# Changes to a minibinder against a PWI domain-containing protein

The target is a PWI domain-containing protein from *Polarella glacialis*.

Target sequence: MRNLIKQVPTDKKKAFEFEIDWQCVHDHNIIEKKLRPWVKKKVTEFLGNEEQGMIEFIMRKVTAQSKPEGILAELEGFLDDEAENFTLKMWRMLIFEVLRVKAR

Starting binder, 64 residues: LLRAIRYSPRIIRRVAVMAARGRGEEADPEFVRIVEQILRRNPARLRRLARKYAANGLIDLDAD

Predicted starting complex, target first:
């Protein structure tokens, strides 16, 4: 197995342009198994408590297959300096998990 | 509540609207409510965002 993380774009533009295999995401429950726990952790770190409303808002956007640029734009007003790094890392995690499942 | 909150309820709601809208044209009303609730529990973030939007001319902290 190659180092899969090297295949995941680090550049924001390239990562956001990556064509997500959404069928794979749904078939392997990637959003609930991988993204939600990480989002809970990061939101708790940013806000000092587990803000369920914010967590659910973010999860709804990803589940609806929202464009990552749109998610970033909505989060920038509230998460400010944290929004870009959070959105990029979340999207890179999504890409990684899809690649990992496919490389089996 | 007077000593715990620096900003009026109207200012908190304006900050929540601005924050929930981000770079869009309109804010999702449900997200505005989520953000407002969080800002009431997070005075440091409320102050930082309120100052940012006032510095940008988007809200008037002296208006009440």
């Amino acid at each position: 197995m190659r180092n899969l993380i090297k295949q995941v774009p680090t550049d924001k533009k390239k990562a956001f342009e990556f064509e997500i295999d959404w069928q794979c995401v749904h078939d392997h429950n990637i959003i609930e198994k991988k993204l939600r726990p990480w989002v809970k952790k990061k939101v708790t770190e940013f806000l000092g408590n587990e803000e369920q409303g914010m967590i659910e808002f973010i999860m709804r956007k990803v589940t609806a297959q929202s464009k990552p640029e749109g998610i970033l734009a909505e989060l920038e007003g509230f998460l400010d300096d944290e929004a870009e790094n959070f959105t990029l890392k979340m999207w890179r995690m999504l890409i990684f998990e899809v690649l990992r499942v496919k490389a089996r | 509540l007077l000593r715990a909150i620096r900003y009026s309820p109207r200012i908190i709601r304006r900050v929540a609207v601005m924050a929930a809208r981000g770079r869009g044209e309109e804010a999702d009303p449900e997200f505005v409510r989520i953000v407002e609730q969080i800002l009431r529990r997070n005075p440091a973030r409320l102050r930082r965002l309120a100052r940012k939007y006032a510095a940008n001319g988007l809200i008037d902290l002296d208006a009440d």

Every structure here, and every verdict on whether binding rises, falls or holds, is computed rather than measured.

## Glycine 24 to glutamine

Is changing the binder's glycine 24 to glutamine harmful or helpful?

Prediction: Helpful, apparently. This loop glycine makes no steady contact, whereas glutamine rests against the target's Glu74, probably adding useful surface. Elsewhere, binder Glu30 gains a salt bridge to target Arg60, binder Ile34 meets target Phe57, and binder Asp28 comes near the like-charged Glu74. This candidate becomes the baseline, the best design so far, on which further changes are made.

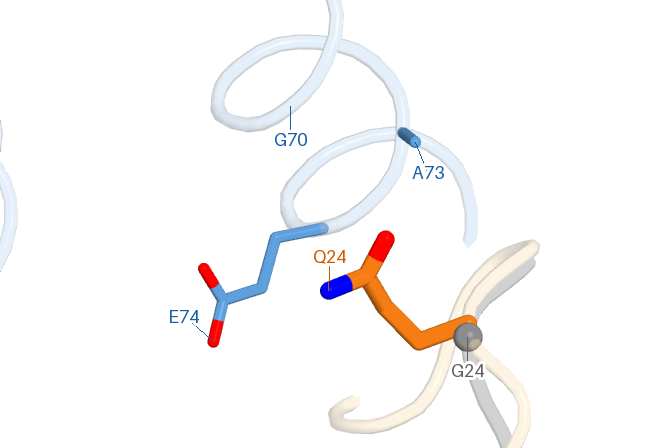
Glycine 24 to glutamine near target Gly70, Ala73 and Glu74, with the old residue in gray, the new in orange and the target's residues in blue. The close-ups each come from a single predicted structure, whose polar contacts are dashed; some don't hold up in repeat predictions, and the text doesn't count them.

## Methionine 18 to glutamine

Could you tell me whether changing methionine 18 to glutamine damages the interface?

Prediction: No, it likely benefits binding. Met18, in the binder's first helix, has no steady hold on the target, and glutamine only grazes target Gly77. So light a contact hardly explains the gain, though a polar side chain may suit this peripheral spot. Gln18 joins the baseline.

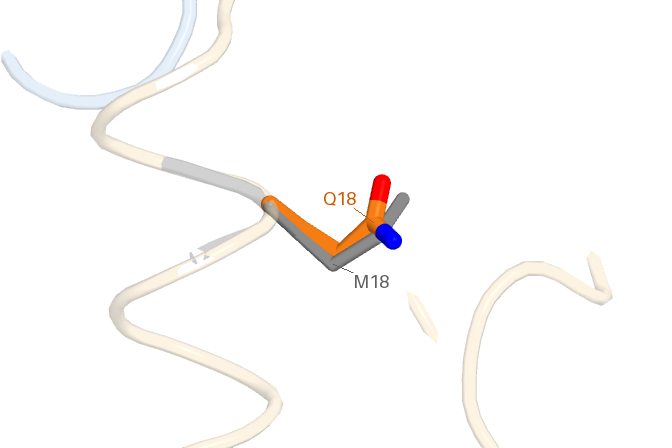
Methionine 18 to glutamine, with no target residue close enough to be drawn.

## Arginine 23 to leucine, isoleucine 38 to glycine, arginine 41 to leucine

Is the binder improved by changing arginine 23 to leucine, isoleucine 38 to glycine and arginine 41 to leucine?

Prediction: It appears not; binding worsens sharply. In the baseline, Arg23 and Arg41 form salt bridges with the target's Glu76 and Glu51 respectively, while Ile38 nestles among its Leu47, Glu51, Met54 and Phe78. Leucine cannot pair with an acid, and glycine strips away a hydrophobic side chain while tending to loosen a helix. The candidate cannot be placed reliably on the target, and any of the three changes could be responsible.

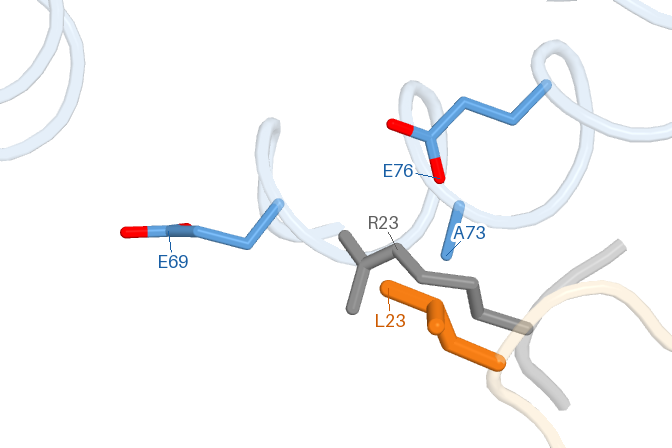
Arginine 23 to leucine beside target Glu69, Ala73 and Glu76.

## Isoleucine 38 to alanine, arginine 45 to methionine, leucine 58 to glycine

If isoleucine 38 became alanine, arginine 45 methionine and leucine 58 glycine, would you call the result a stronger or weaker binder?

Prediction: Weaker. Ala38 still reaches the target's Glu51 and Phe78, but no longer its Leu47 or Met54. Met45, in the third helix, stays against target Leu47 and Phe78 but lacks arginine's hydrogen bonds to the backbone of Phe46 and Phe78. Position 58 has no steady contact either way. Thinner packing and lost hydrogen bonds are both plausible causes, and the baseline stands.

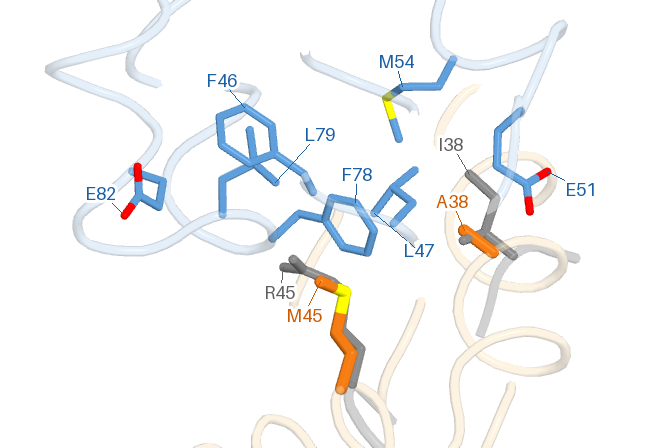
Arginine 45 to methionine and isoleucine 38 to alanine, with target residues including Phe46, Leu47, Met54 and Phe78.

## Phenylalanine 31 to leucine, arginine 41 to aspartate, alanine 63 to aspartate

Does changing phenylalanine 31 to leucine, arginine 41 to aspartate and alanine 63 to aspartate strengthen the binder's hold?

Prediction: No, binding gets much weaker. Leu31, in the second helix, keeps the target's Met54 and Phe57 but loses Glu74. Asp41 gives up the salt bridge to target Glu51, and position 63 stays off the interface. Binder Leu39 also loses touch with target Phe78, and binder Arg45 no longer hydrogen-bonds to it. The charge reversal at 41 is a natural suspect, but is not tested alone.

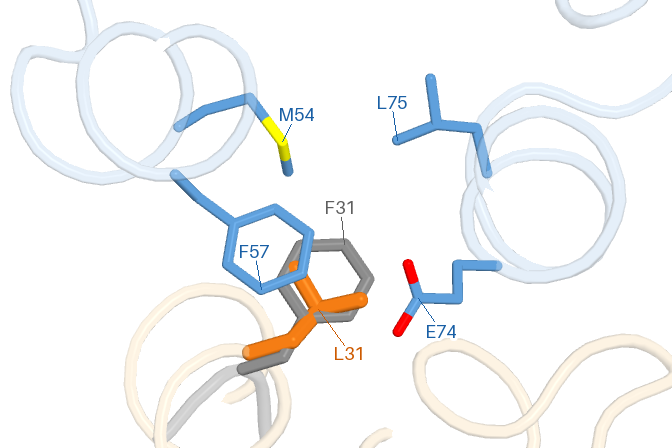
Phenylalanine 31 to leucine beside target Met54, Phe57, Glu74 and Leu75.

## Leucine 49 to valine

Imagine a binder that differs from the baseline only by leucine 49 to valine. How would its affinity compare?

Prediction: Lower than the baseline's. Leu49 leans from the third helix onto the target's Phe78, which the shorter valine only brushes. The salt bridge from binder Arg48 to target Asp80 also disappears. Being hydrophobic seems insufficient here without the length to reach the ring.

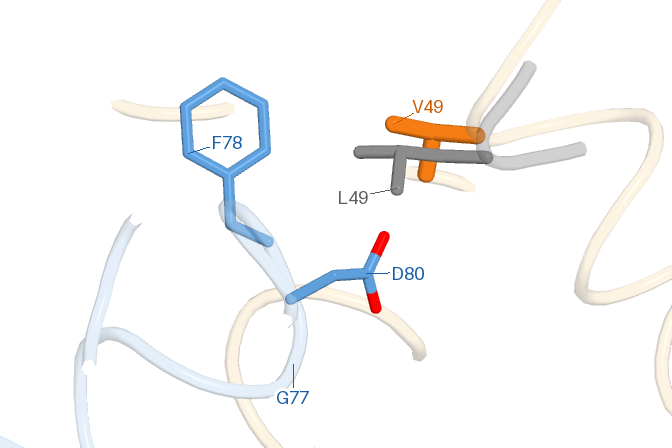
Leucine 49 to valine near target Gly77, Phe78 and Asp80.

## Isoleucine 11 to valine

Is changing isoleucine 11 to valine harmful or helpful?

Prediction: Neither, apparently. Neither side chain at this first-helix position makes steady contact with the target, which is probably why trimming it matters little. The baseline keeps Ile11.

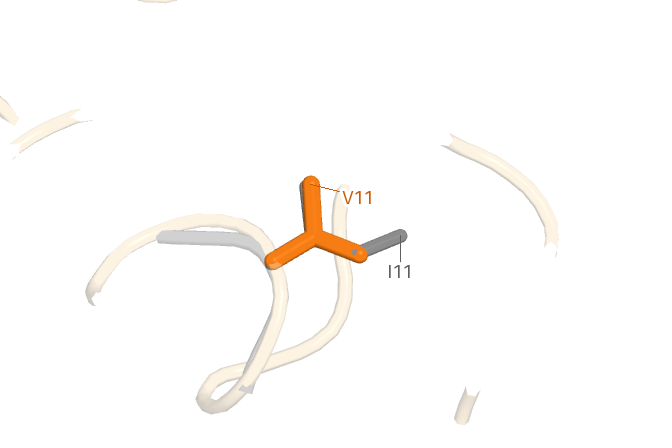
Isoleucine 11 to valine, with no target residue near enough to show.

## Glutamine 24 to arginine, phenylalanine 31 to leucine, arginine 45 to lysine

Would changing glutamine 24 to arginine, phenylalanine 31 to leucine and arginine 45 to lysine damage the interface?

Prediction: Yes, binding likely suffers. Arg24 adds a contact with the target's Ala73, and Leu31 this time keeps all of phenylalanine's partners. Lys45 holds on to target Phe78 but loses the contact with Leu47 and the hydrogen bond to Phe46's backbone. Binder Arg23 also loses its backbone hydrogen bond to target Ala73. Lysine may be a poor substitute for arginine's broad, hydrogen-bonding tip, although the changes cannot be separated.

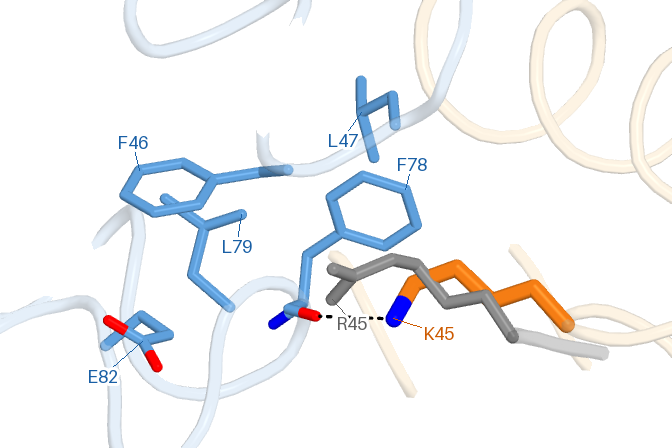
Arginine 45 to lysine with target Phe46, Leu47, Phe78, Leu79 and Glu82.

## Arginine 23 to aspartate

Is the binder improved by changing arginine 23 to aspartate?

Prediction: It appears not; binding worsens. From its loop, Arg23 lies along the target's Ala73 and Glu76, joining the first by a backbone hydrogen bond and the second by a salt bridge. Aspartate loses all this and sets a negative charge beside Glu76. A long, positive side chain seems to suit this spot.

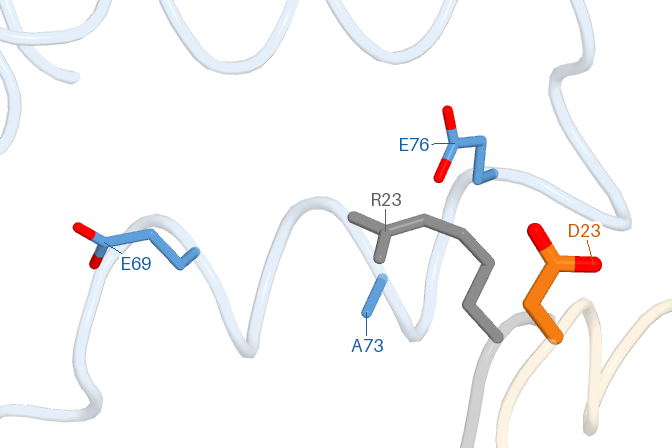
Arginine 23 to aspartate next to target Glu69, Ala73 and Glu76.

## Aspartate 28 to asparagine

If aspartate 28 became asparagine, would the binder be stronger or weaker?

Prediction: Weaker. The binder's Asp28 sits near the target's Glu74, so removing its charge might be expected to relieve repulsion. Asparagine lightly touches target Phe57 and Glu74, and these contacts do not explain the loss. Perhaps aspartate helps shape the loop leading into the second helix.

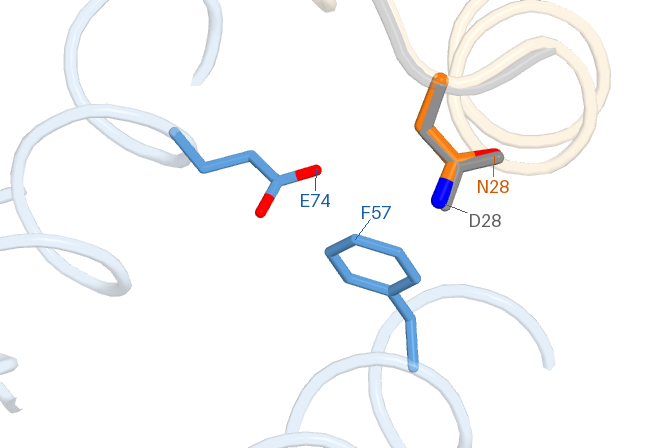
Aspartate 28 to asparagine near target Phe57 and Glu74.

## Glutamine 24 to glutamate

Does changing glutamine 24 to glutamate strengthen the binder's grip?

Prediction: No, binding stays roughly where it was. Glutamate rests against the target's Glu74 as glutamine does, though binder Phe31 loses its contact with that residue. The similar shape seems to matter more than the added charge. Gln24 stays.

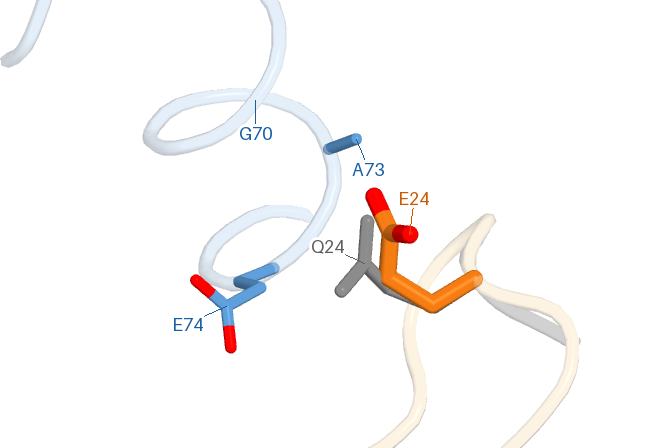
Glutamine 24 to glutamate with target Gly70, Ala73 and Glu74.

## Glycine 22 to alanine, arginine 45 to tryptophan, lysine 52 to phenylalanine

Imagine the baseline with glycine 22 changed to alanine, arginine 45 to tryptophan and lysine 52 to phenylalanine. How would affinity compare?

Prediction: Far lower. In the baseline, Gly22 skims the target's Ala73, Glu74 and Gly77, Arg45 hydrogen-bonds to the target's backbone, and Lys52 forms a salt bridge with its Asp80. The aromatic replacements are unlikely to reproduce those polar links, and alanine may crowd the loop. No dependable binding arrangement emerges, so the causes remain unresolved.

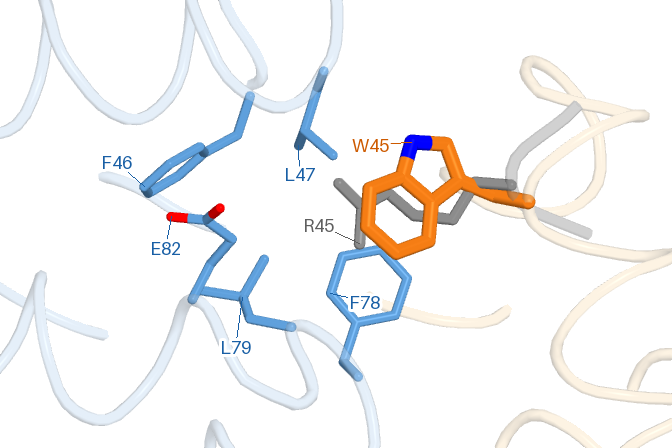
Arginine 45 to tryptophan among target Phe46, Leu47, Phe78, Leu79 and Glu82.

## Isoleucine 34 to glutamate, arginine 48 to methionine, lysine 52 to valine

Is changing isoleucine 34 to glutamate, arginine 48 to methionine and lysine 52 to valine harmful or helpful?

Prediction: Very harmful, apparently. Ile34 covers the target's Gly53, Met54 and Phe57, a nonpolar patch ill suited to a charge. Arg48 and Lys52 both pair with target Asp80, which their uncharged replacements cannot do. Either disruption could matter, and the candidate's position on the target is too uncertain to show new contacts.

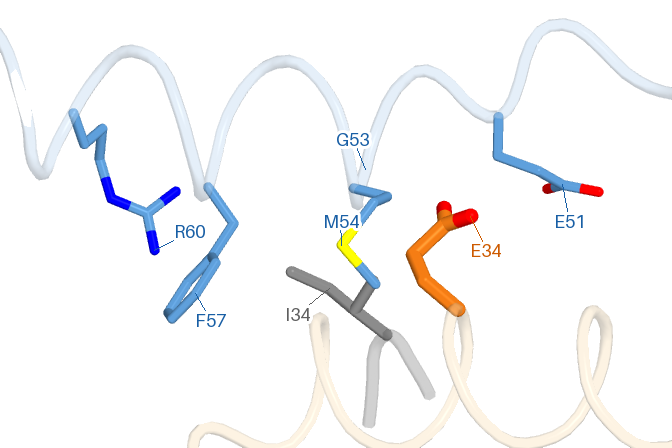
Isoleucine 34 to glutamate, with target residues including Gly53, Met54 and Phe57.

## Alanine 19 to glutamine

Can you say whether changing alanine 19 to glutamine damages the interface?

Prediction: Yes, binding likely suffers badly. Ala19, in the first helix, sits against the target's Phe78, close enough for their backbones to hydrogen-bond. Glutamine keeps the contact but loses the bond. Binder Leu39 also leaves Phe78, and binder Asn42 trades its hydrogen bond to target Leu47 for one to Asn49. The larger side chain probably shifts how the binder sits.

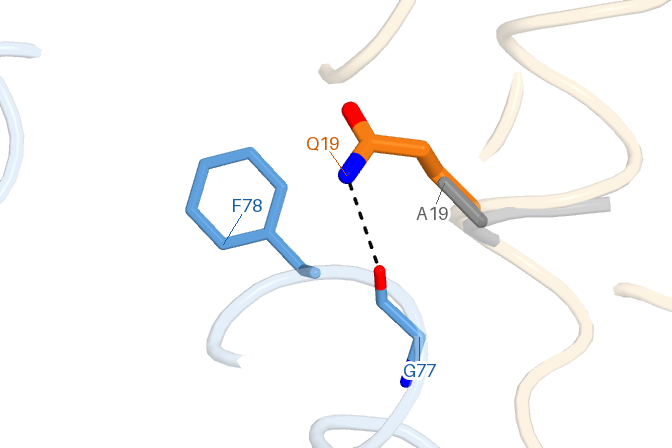
Alanine 19 to glutamine beside target Gly77 and Phe78.

## Glycine 22 to glutamate

Is the binder improved by changing glycine 22 to glutamate?

Prediction: It appears not; binding worsens greatly. Where glycine only skims the surface, glutamate presses against the target's like-charged Glu74. Binder Arg23 loses its backbone hydrogen bond to target Ala73, and binder Gln24 comes off Glu74. Bulk, repulsion or the loss of glycine's flexibility could each unsettle this loop.

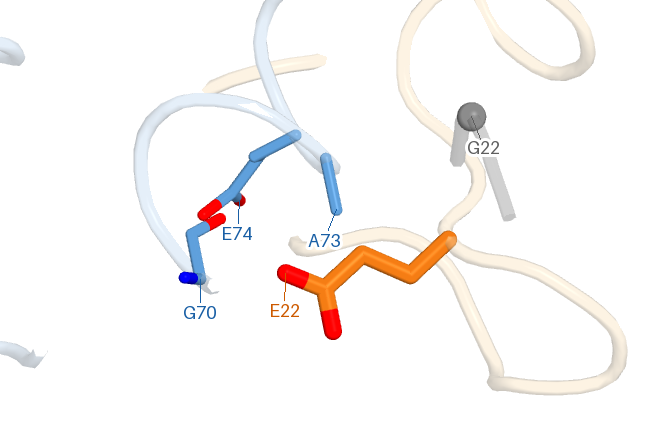
Glycine 22 to glutamate near target Gly70, Ala73 and Glu74, with the old binder laid onto the new pose.

## Arginine 14 to glutamine, arginine 40 to tyrosine, tyrosine 53 to phenylalanine

If arginine 14 became glutamine, arginine 40 tyrosine and tyrosine 53 phenylalanine, would you call the binder stronger or weaker?

Prediction: Stronger. Positions 14 and 40 make no steady target contact before or after. Phe53 lacks tyrosine's hydroxyl, so a hydrogen bond to the backbone of target Gly77 gives way to a faint touch. The contacts do not account for the gain, and no single change can be credited. All three enter the baseline.

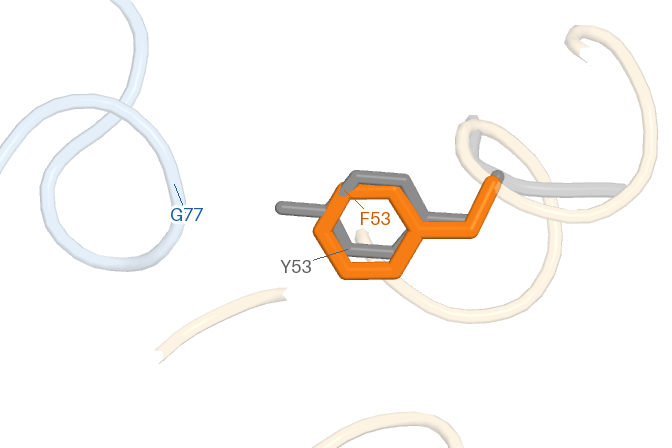
Tyrosine 53 to phenylalanine next to target Gly77.

## Alanine 19 to leucine

Does changing alanine 19 to leucine strengthen the hold on the target?

Prediction: No, binding gets far weaker. Leucine keeps both the contact and the backbone hydrogen bond with the target's Phe78. However, binder Arg23 pulls away from target Ala73, and binder Phe31 from target Glu74. Since polar glutamine and nonpolar leucine both fare badly, size is the likelier problem.

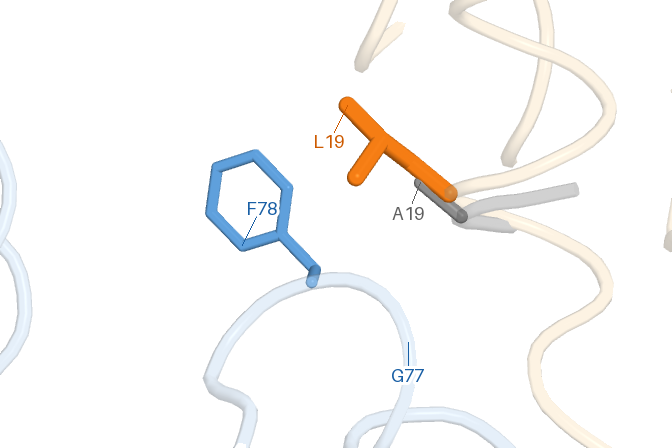
Alanine 19 to leucine beside target Gly77 and Phe78.

## Alanine 19, alanine 20 and phenylalanine 31 to methionine

Imagine the baseline with alanine 19, alanine 20 and phenylalanine 31 all changed to methionine. How would its affinity compare?

Prediction: Much lower. The changes add bulk at Ala19, against the target's Phe78, and at Ala20, which grazes its Glu74. They also remove the ring that spans target Met54, Phe57 and Glu74. The model finds no convincing fit. Crowding at 19 would agree with the other substitutions there, though the remaining changes may contribute.

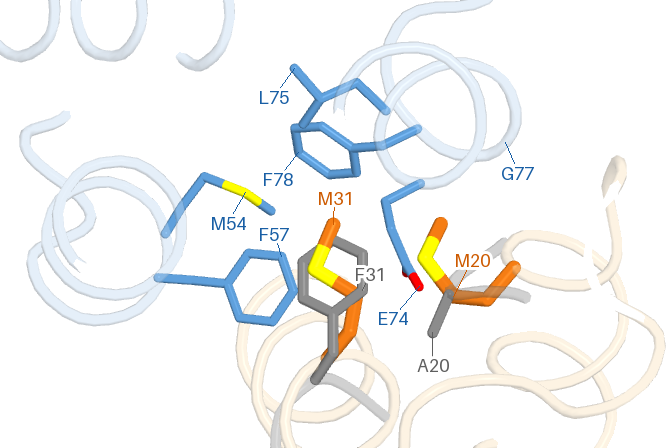
Phenylalanine 31 and alanine 20 to methionine, with target residues including Met54, Phe57, Glu74 and Phe78.

## The final design

The best design carries Gln14, Gln18, Gln24, Tyr40 and Phe53. It is predicted to bind far better than the starting binder, through a confidently modelled interface.

Final sequence: LLRAIRYSPRIIRQVAVQAARGRQEEADPEFVRIVEQILYRNPARLRRLARKFAANGLIDLDAD

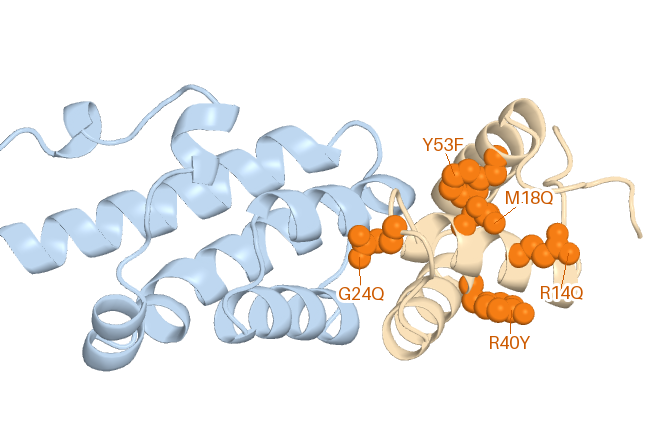
The final complex, with the target in pale blue, the binder in pale orange and the side chains that differ from the start as orange spheres.

## What does this target want from a binder?

The predictions favor close, nonpolar cover of the target's Phe78, supplied by binder Ala19, Val35, Ile38 and Leu49. Position 19 should stay small, while 49 benefits from leucine's reach. Binder Phe31, Ile34 and Ile38 extend this surface across target Leu47, Gly53, Met54 and Phe57.

Around that core, the modelled interface pairs opposite charges: binder Arg23 with target Glu76, Arg41 with Glu51, Arg48 and Lys52 with Asp80, and Glu30 with Arg60. Binder Asn42 and Arg45 hydrogen-bond to the target's backbone, and Arg45 also reaches its Glu82. Among these binder residues, only Arg23 is tested alone, so the case for the others is less direct.

In the binder's first helix and the loop after it, the predictions favor glutamine at 18, glycine at 22, glutamine or glutamate at 24, and aspartate at 28 despite the nearby target Glu74. They argue against bulk at 19, acidic side chains at 22 or 23, and shortening the hydrophobic side chains that meet the target's Phe78.